# Fitting an antibody to an actinomycete acetyltransferase

A surface that mixes rings and charges asks a lot of a binder. Prolines and tyrosines offer nonpolar faces to cover, while the aspartates and arginines among them are costly to bury without a polar partner. That was the problem posed by this site on an N-acetyltransferase domain-containing protein from Actinomycetes.

Target: MGRYLNRPASSGEVNDAMGSDPNHDLVPPNGLFLLARVAGRPVGCVGLRLLVPDIAEIKRMYVRPEVRGLGLGADLLAAAEDAAHALGATRTRLDTRHDLVEARRLYASHGYVEIPPYSDNPYADHWFEKRLA

Starting antibody Fv: VH: QVQLQQSGPELVRPGVSVKISCKGSGHNEYVHSFHWVRQSHVKSLEWIGVINTEYGETNYNQRFKGKATMTVDKSSSTAYLELARLTSEDSAIYYCSRRVKTGLKTDVYWGQGTTLTVSS VL: DIMLTQSPLSLPVSLGDQASISCRSSQGFVDIDGVIPIEWYLQKPGQSPKLLIYKASKRASGVPDRFSGSGSGTDFILKISRVEAEDLGVYYCFQLMQKPYTFGGGTKLEIK

Every structure and outcome here was computed, and no binding was measured. H: and L: mark the antibody's heavy and light chains, each numbered sequentially, and residues without a prefix belong to the target. Each candidate was compared with the parent, the best design up to that point. The starting antibody had no reliable predicted binding mode.

## Candidate 1: H:E57V/L:E39W

Grafting H:E57V/L:E39W onto the parent was predicted to loosen its grip. Acids in CDR-H2 and CDR-L1 became hydrophobic residues, but neither antibody docked convincingly, so no contact could explain the loss.

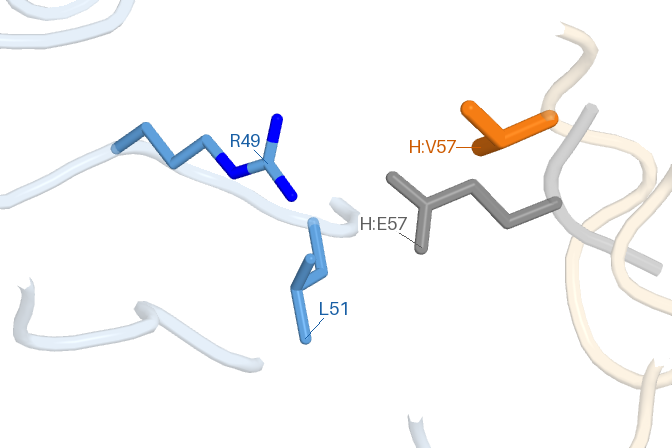
H:E57V near Arg49 and Leu51, with the old side chain gray, the new one orange and target residues blue. The close-ups each come from a single predicted structure, whose polar contacts are dashed; only those that persist from model to model count as bonds in the text.

## Candidate 2: H:Y55D/L:Q98S

Between the parent and the H:Y55D/L:Q98S variant, the better predicted binder was the parent. A CDR-H2 ring became a short acid and a CDR-L3 side chain shrank, with the binding mode still unresolved.

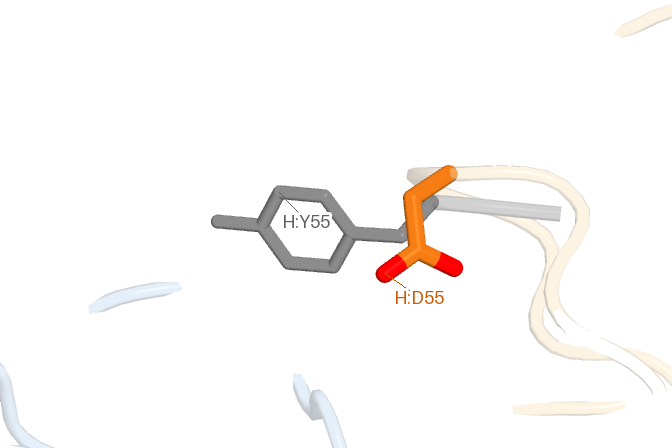
H:Y55D, with the old binder laid onto the new pose and no target residue close enough to draw.

## Candidate 3: H:Y30W/H:Y55E

With H:Y30W/H:Y55E, modelled association was less favorable than the parent's. This pair enlarged a CDR-H1 ring and again put an acid at H:55. That position may have disliked negative charge, but neither acid was tested alone or gave a dependable pose.

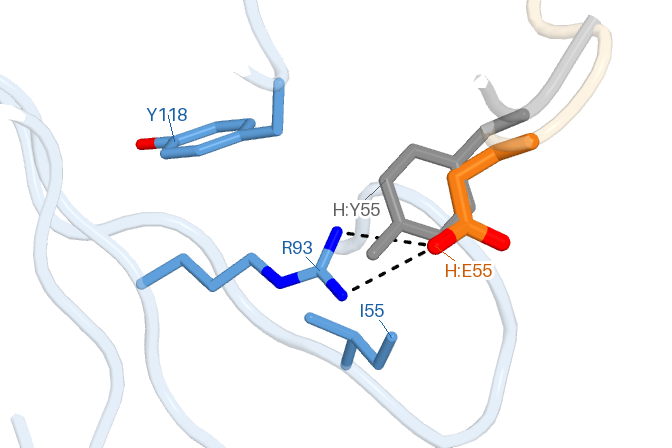
H:Y55E near Ile55, Arg93 and Tyr118.

## Candidate 4: H:N59L

After H:N59L, predicted binding fell. Leucine replaced a CDR-H2 amide with a similarly sized hydrocarbon, and the placement remained too uncertain to say why that hurt.

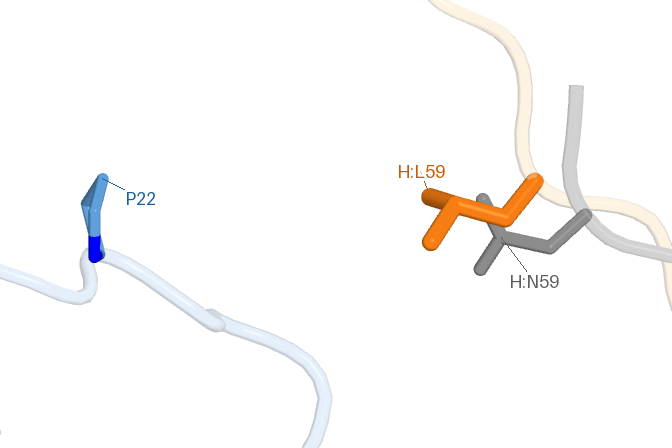
H:N59L near Pro22.

## Candidate 5: H:R99I/L:K55E

Once the binder acquired H:R99I/L:K55E, the complex was expected to be less stable. A positive charge left CDR-H3 and another was reversed in CDR-L2. No trustworthy interface emerged, and the starting antibody remained the parent.

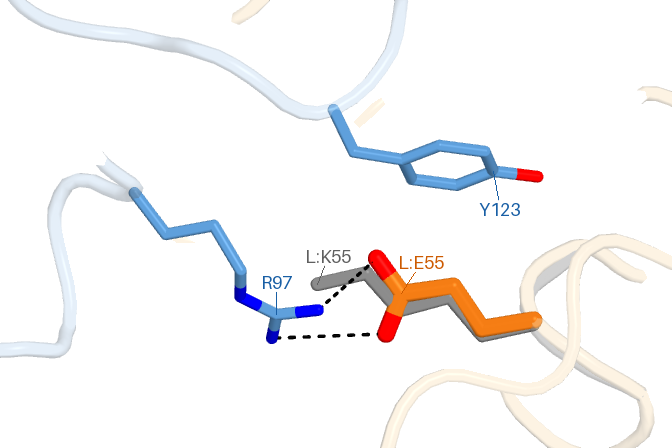
L:K55E near Arg97 and Tyr123, with the old binder laid onto the new pose.

## Candidate 6: H:H32P/L:L96M

Adding H:H32P/L:L96M tightened the predicted grip, and a credible pose appeared. H:Pro32 in CDR-H1 lay against Pro117 and Tyr118, while L:Met96 in CDR-L3 touched Pro122.

Proline restricts the backbone and offers a compact nonpolar ring, which plausibly suited this ring-rich target loop. The mutations arrived together, so neither could take sole credit. This candidate became the parent.

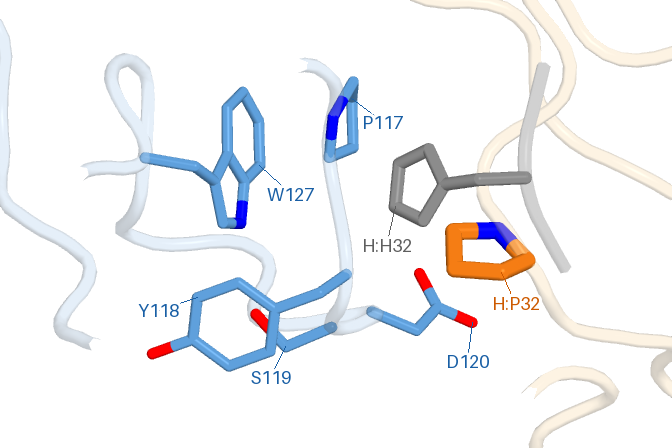
H:H32P beside Pro117, Tyr118, Ser119, Asp120 and Trp127.

## Candidate 7: H:Y55F

Of the parent and the H:Y55F variant, neither was clearly the better predicted binder. In CDR-H2, H:Tyr55 had rested on Leu51, Val52 and Tyr118 and hydrogen-bonded to Arg93. Phenylalanine kept only Leu51 and Val52, suggesting that the hydrophobic ring mattered more than its hydroxyl. The parent was retained.

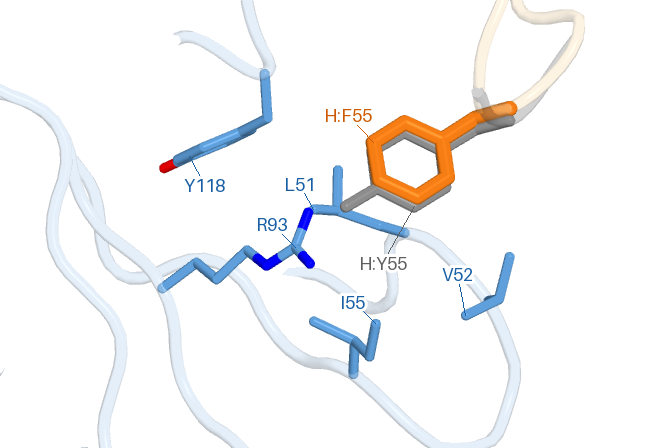
H:Y55F among Leu51, Val52, Ile55, Arg93 and Tyr118.

## Candidate 8: H:K101Y/L:V35E

For the binder carrying H:K101Y/L:V35E, computed association was strongly disfavored, and the pose lost its definition. H:Lys101 in CDR-H3 had hydrogen-bonded to the Ala124 backbone and leaned on Trp127. L:Val35 in CDR-L1 had nestled against Arg97 and Tyr123.

A rigid tyrosine probably could not copy lysine's flexible reach, and glutamate put charge where a hydrocarbon had been. Either mutation could have done the damage.

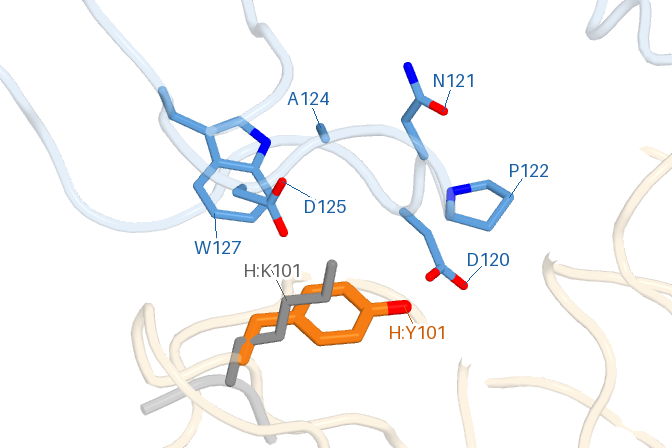
H:K101Y near Pro122, Ala124, Asp125 and Trp127, with the variant laid onto the earlier pose.

## Candidate 9: L:V35I

Following L:V35I, predicted binding was essentially unchanged. Isoleucine met Arg97 and Tyr123 just as valine had. Its extra carbon apparently fitted without adding anything useful, and valine stayed.

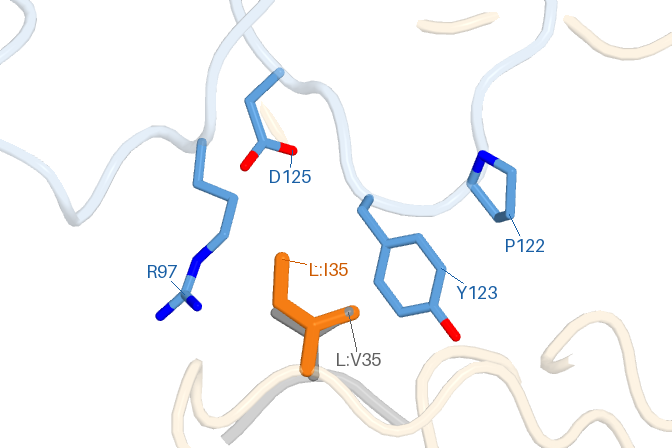
L:V35I near Arg97, Pro122, Tyr123 and Asp125.

## Candidate 10: L:I32F

With L:I32F, the modelled complex was about as stable as before. Neither side chain at this CDR-L1 position touched the target consistently, which probably explained the indifference. The mutation was dropped.

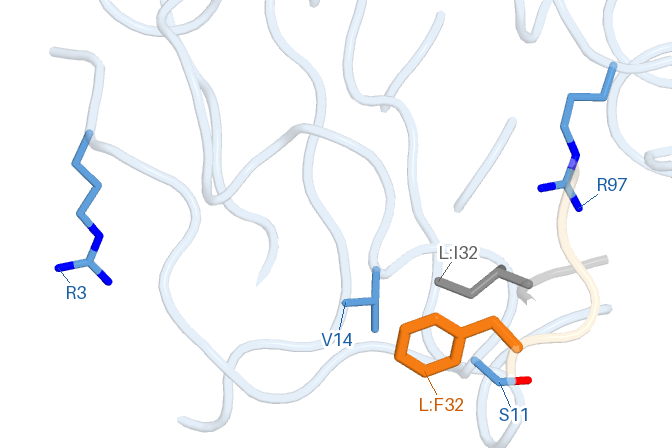
L:I32F near Arg3, Ser11, Val14 and Arg97.

## Candidate 11: L:D33Y/L:V35I

Introducing L:D33Y/L:V35I left the predicted grip much the same. In CDR-L1, L:Asp33 had formed a salt bridge with Arg97 but sat close to the like-charged Asp99. Tyrosine gave up both the attraction and the repulsion and packed against Asp99, so the effects may have cancelled. L:Ile35 touched Arg97 but not Tyr123. Neither mutation was kept.

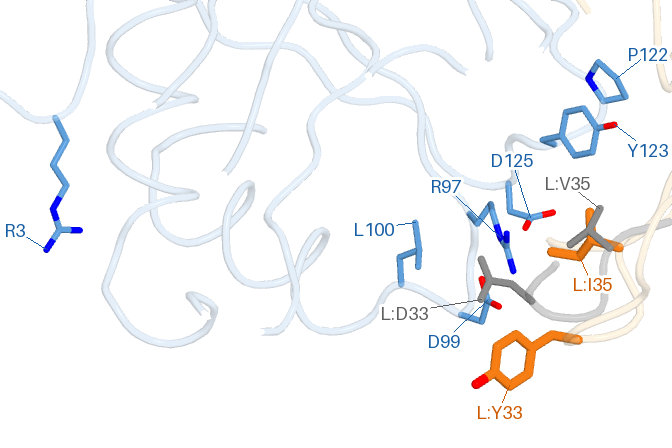
L:D33Y/L:V35I near Arg97, Asp99 and Tyr123.

## Candidate 12: L:P37L

Between the parent and the L:P37L variant, the better predicted binder was the variant, which became the new parent. Both residues at this CDR-L1 position contacted Pro122 and Tyr123. Leucine reaches farther and frees the backbone, so it may have fitted those rings more closely.

The heavy chain's contacts shifted too: H:Pro32 gained Ser119, while H:Ser33 and H:His35 lost their hydrogen bonds to Asp120. Those bonds were evidently dispensable here.

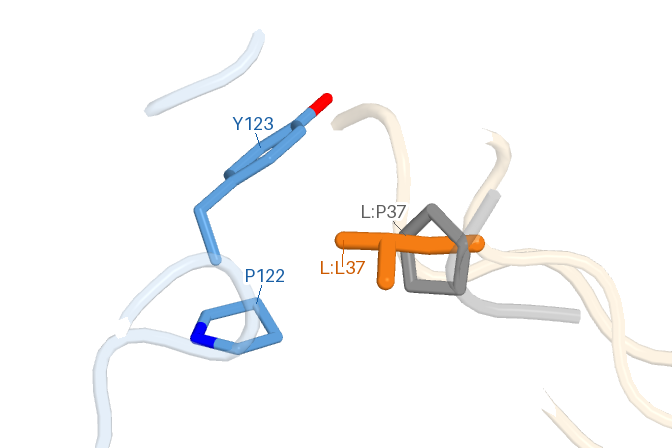
L:P37L against Pro122 and Tyr123.

## Candidate 13: H:Y55F/L:M96L

With H:Y55F/L:M96L, modelled association was favored over the parent's, and both mutations were carried forward. H:Phe55 lost the hydrogen bond to Arg93 but this time kept Tyr118 alongside Leu51 and Val52. The restored L:Leu96 touched Pro122 as methionine had, and H:Val31 lost contact with Asp120.

These contacts did not clearly explain the gain. H:Y55F had been neutral in an earlier parent, so the reversion, the new background or their combination could have mattered. Methionine was not needed to hold the pose.

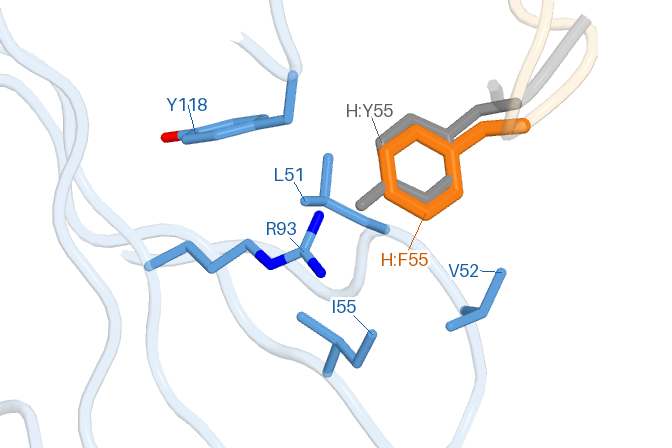
H:Y55F beside Leu51, Val52, Ile55, Arg93 and Tyr118.

## Candidate 14: L:D33Y

After L:D33Y alone, computed binding stayed about level. In this parent, L:Asp33 held Arg97 only through a backbone hydrogen bond. Tyrosine preserved it and added packing against Arg97 and Tyr123, to no clear benefit. The side chain seemed to matter little, and aspartate remained.

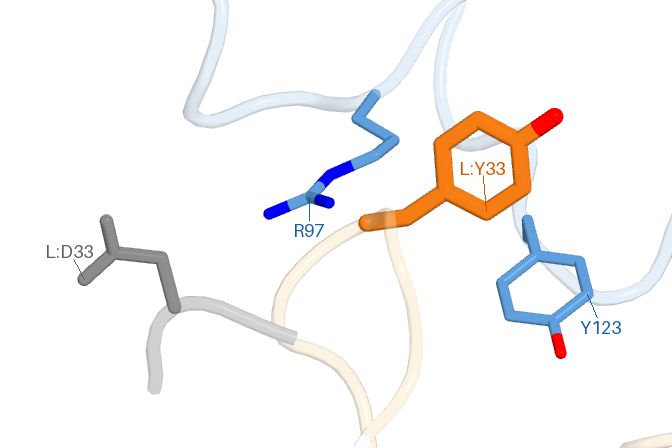
L:D33Y near Arg97 and Tyr123, with the old binder laid onto the new pose.

## Candidate 15: H:R99Y

Once the binder took on H:R99Y, the complex was predicted to be far less stable. Neither residue at this CDR-H3 position made lasting contact with the target, but other contacts changed. H:Lys101 lost Trp127 and its hydrogen bond to the Pro122 backbone, and gained a salt bridge with Asp125. Packing against Asp120 passed from H:Val50 to H:Val31.

The arginine may have supported the loop arrangement that positioned H:Lys101. That would also fit the decline in the earlier pair containing H:R99I.

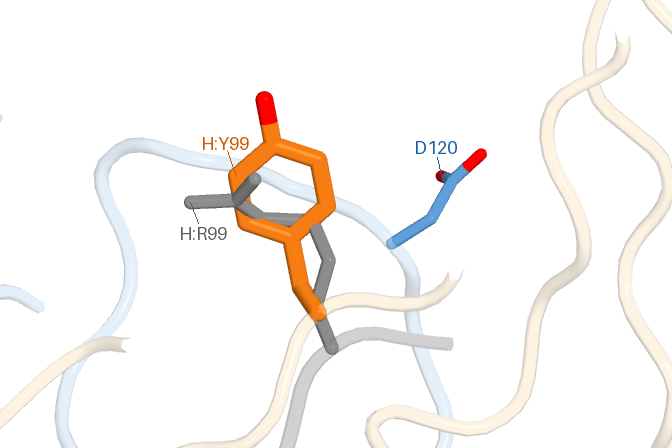
H:R99Y near Asp120.

## Candidate 16: H:N52K

Grafting on H:N52K weakened the predicted grip. H:Asn52 in CDR-H2 had hydrogen-bonded to the Tyr118 backbone. Lysine instead formed a salt bridge with Asp120, while approaching the positive Arg49.

H:Pro32 lost Tyr118 and Ser119, and H:Ser33 lost Asp120. New salt bridges from H:Lys101 to Asp125 and L:Lys99 to Asp120 did not compensate, nor did H:Phe55 reaching Ile55. The long, charged side chain probably disturbed a close fit that the short amide allowed.

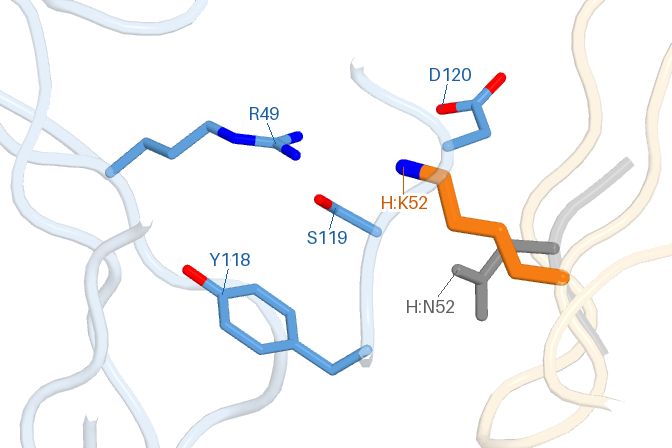
H:N52K near Arg49, Tyr118, Ser119 and Asp120.

## Candidate 17: L:V35I/L:M97H

Of the parent and the L:V35I/L:M97H variant, neither had a clear predicted edge. L:Ile35 retained Arg97 and Tyr123. In CDR-L3, L:His97 kept the backbone hydrogen bond to Tyr123 and traded methionine's packing on that residue for further hydrogen bonding. H:Tyr30 also picked up Pro116. The exchange appeared roughly even, and the parent stood.

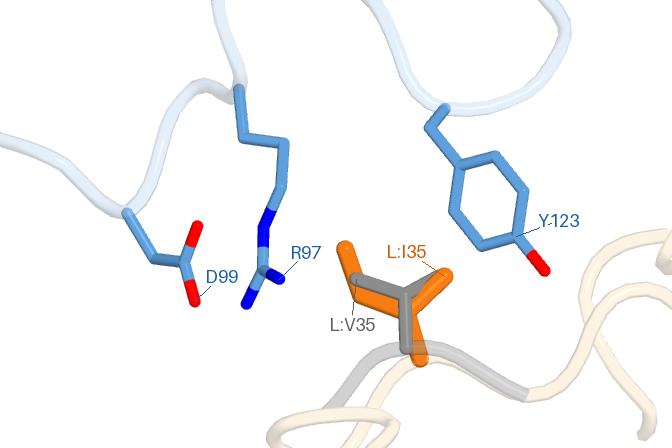
L:V35I near Arg97, Asp99 and Tyr123.

## What this target wants

The best design was candidate 13, which differed from the start by H:H32P/H:Y55F/L:P37L. It was predicted to bind far better than the starting antibody, though confidence in its interface was only moderate.

Final antibody: VH: QVQLQQSGPELVRPGVSVKISCKGSGHNEYVPSFHWVRQSHVKSLEWIGVINTEFGETNYNQRFKGKATMTVDKSSSTAYLELARLTSEDSAIYYCSRRVKTGLKTDVYWGQGTTLTVSS VL: DIMLTQSPLSLPVSLGDQASISCRSSQGFVDIDGVILIEWYLQKPGQSPKLLIYKASKRASGVPDRFSGSGSGTDFILKISRVEAEDLGVYYCFQLMQKPYTFGGGTKLEIK

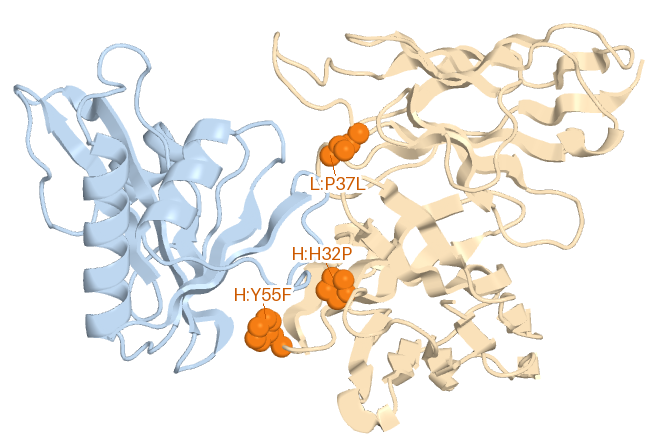
The final complex, with the target pale blue, the binder pale orange and side chains that differ from the start as orange spheres.

The predictions favored nonpolar cover for the target's rings: proline at H:32 against Pro117 and Tyr118, and leucine at L:37 against Pro122 and Tyr123. Valine or isoleucine served at L:35, leucine or methionine at L:96, and an aromatic ring at H:55 over Leu51 and Val52.

They also favored keeping the polar groups that read the target's backbone: the short amide of H:Asn52 at Tyr118, and H:Lys101 at Pro122 and Ala124, its chain resting on Trp127. L:33 and L:97 made backbone hydrogen bonds and tolerated the replacements tried. H:Glu54, H:Glu57 and L:Lys55 paired with Arg93, Arg49 and Asp125, respectively, although none was tested alone.

The models argued against lysine at H:52 and against replacing H:Arg99, even though it lacked a steady target contact. Acids at H:55 or L:35 and tyrosine at H:101 were suspect, but only on the evidence of paired mutations. Overall, the predictions favored a close fit to the loop from Pro117 to Ala124 over extra salt bridges.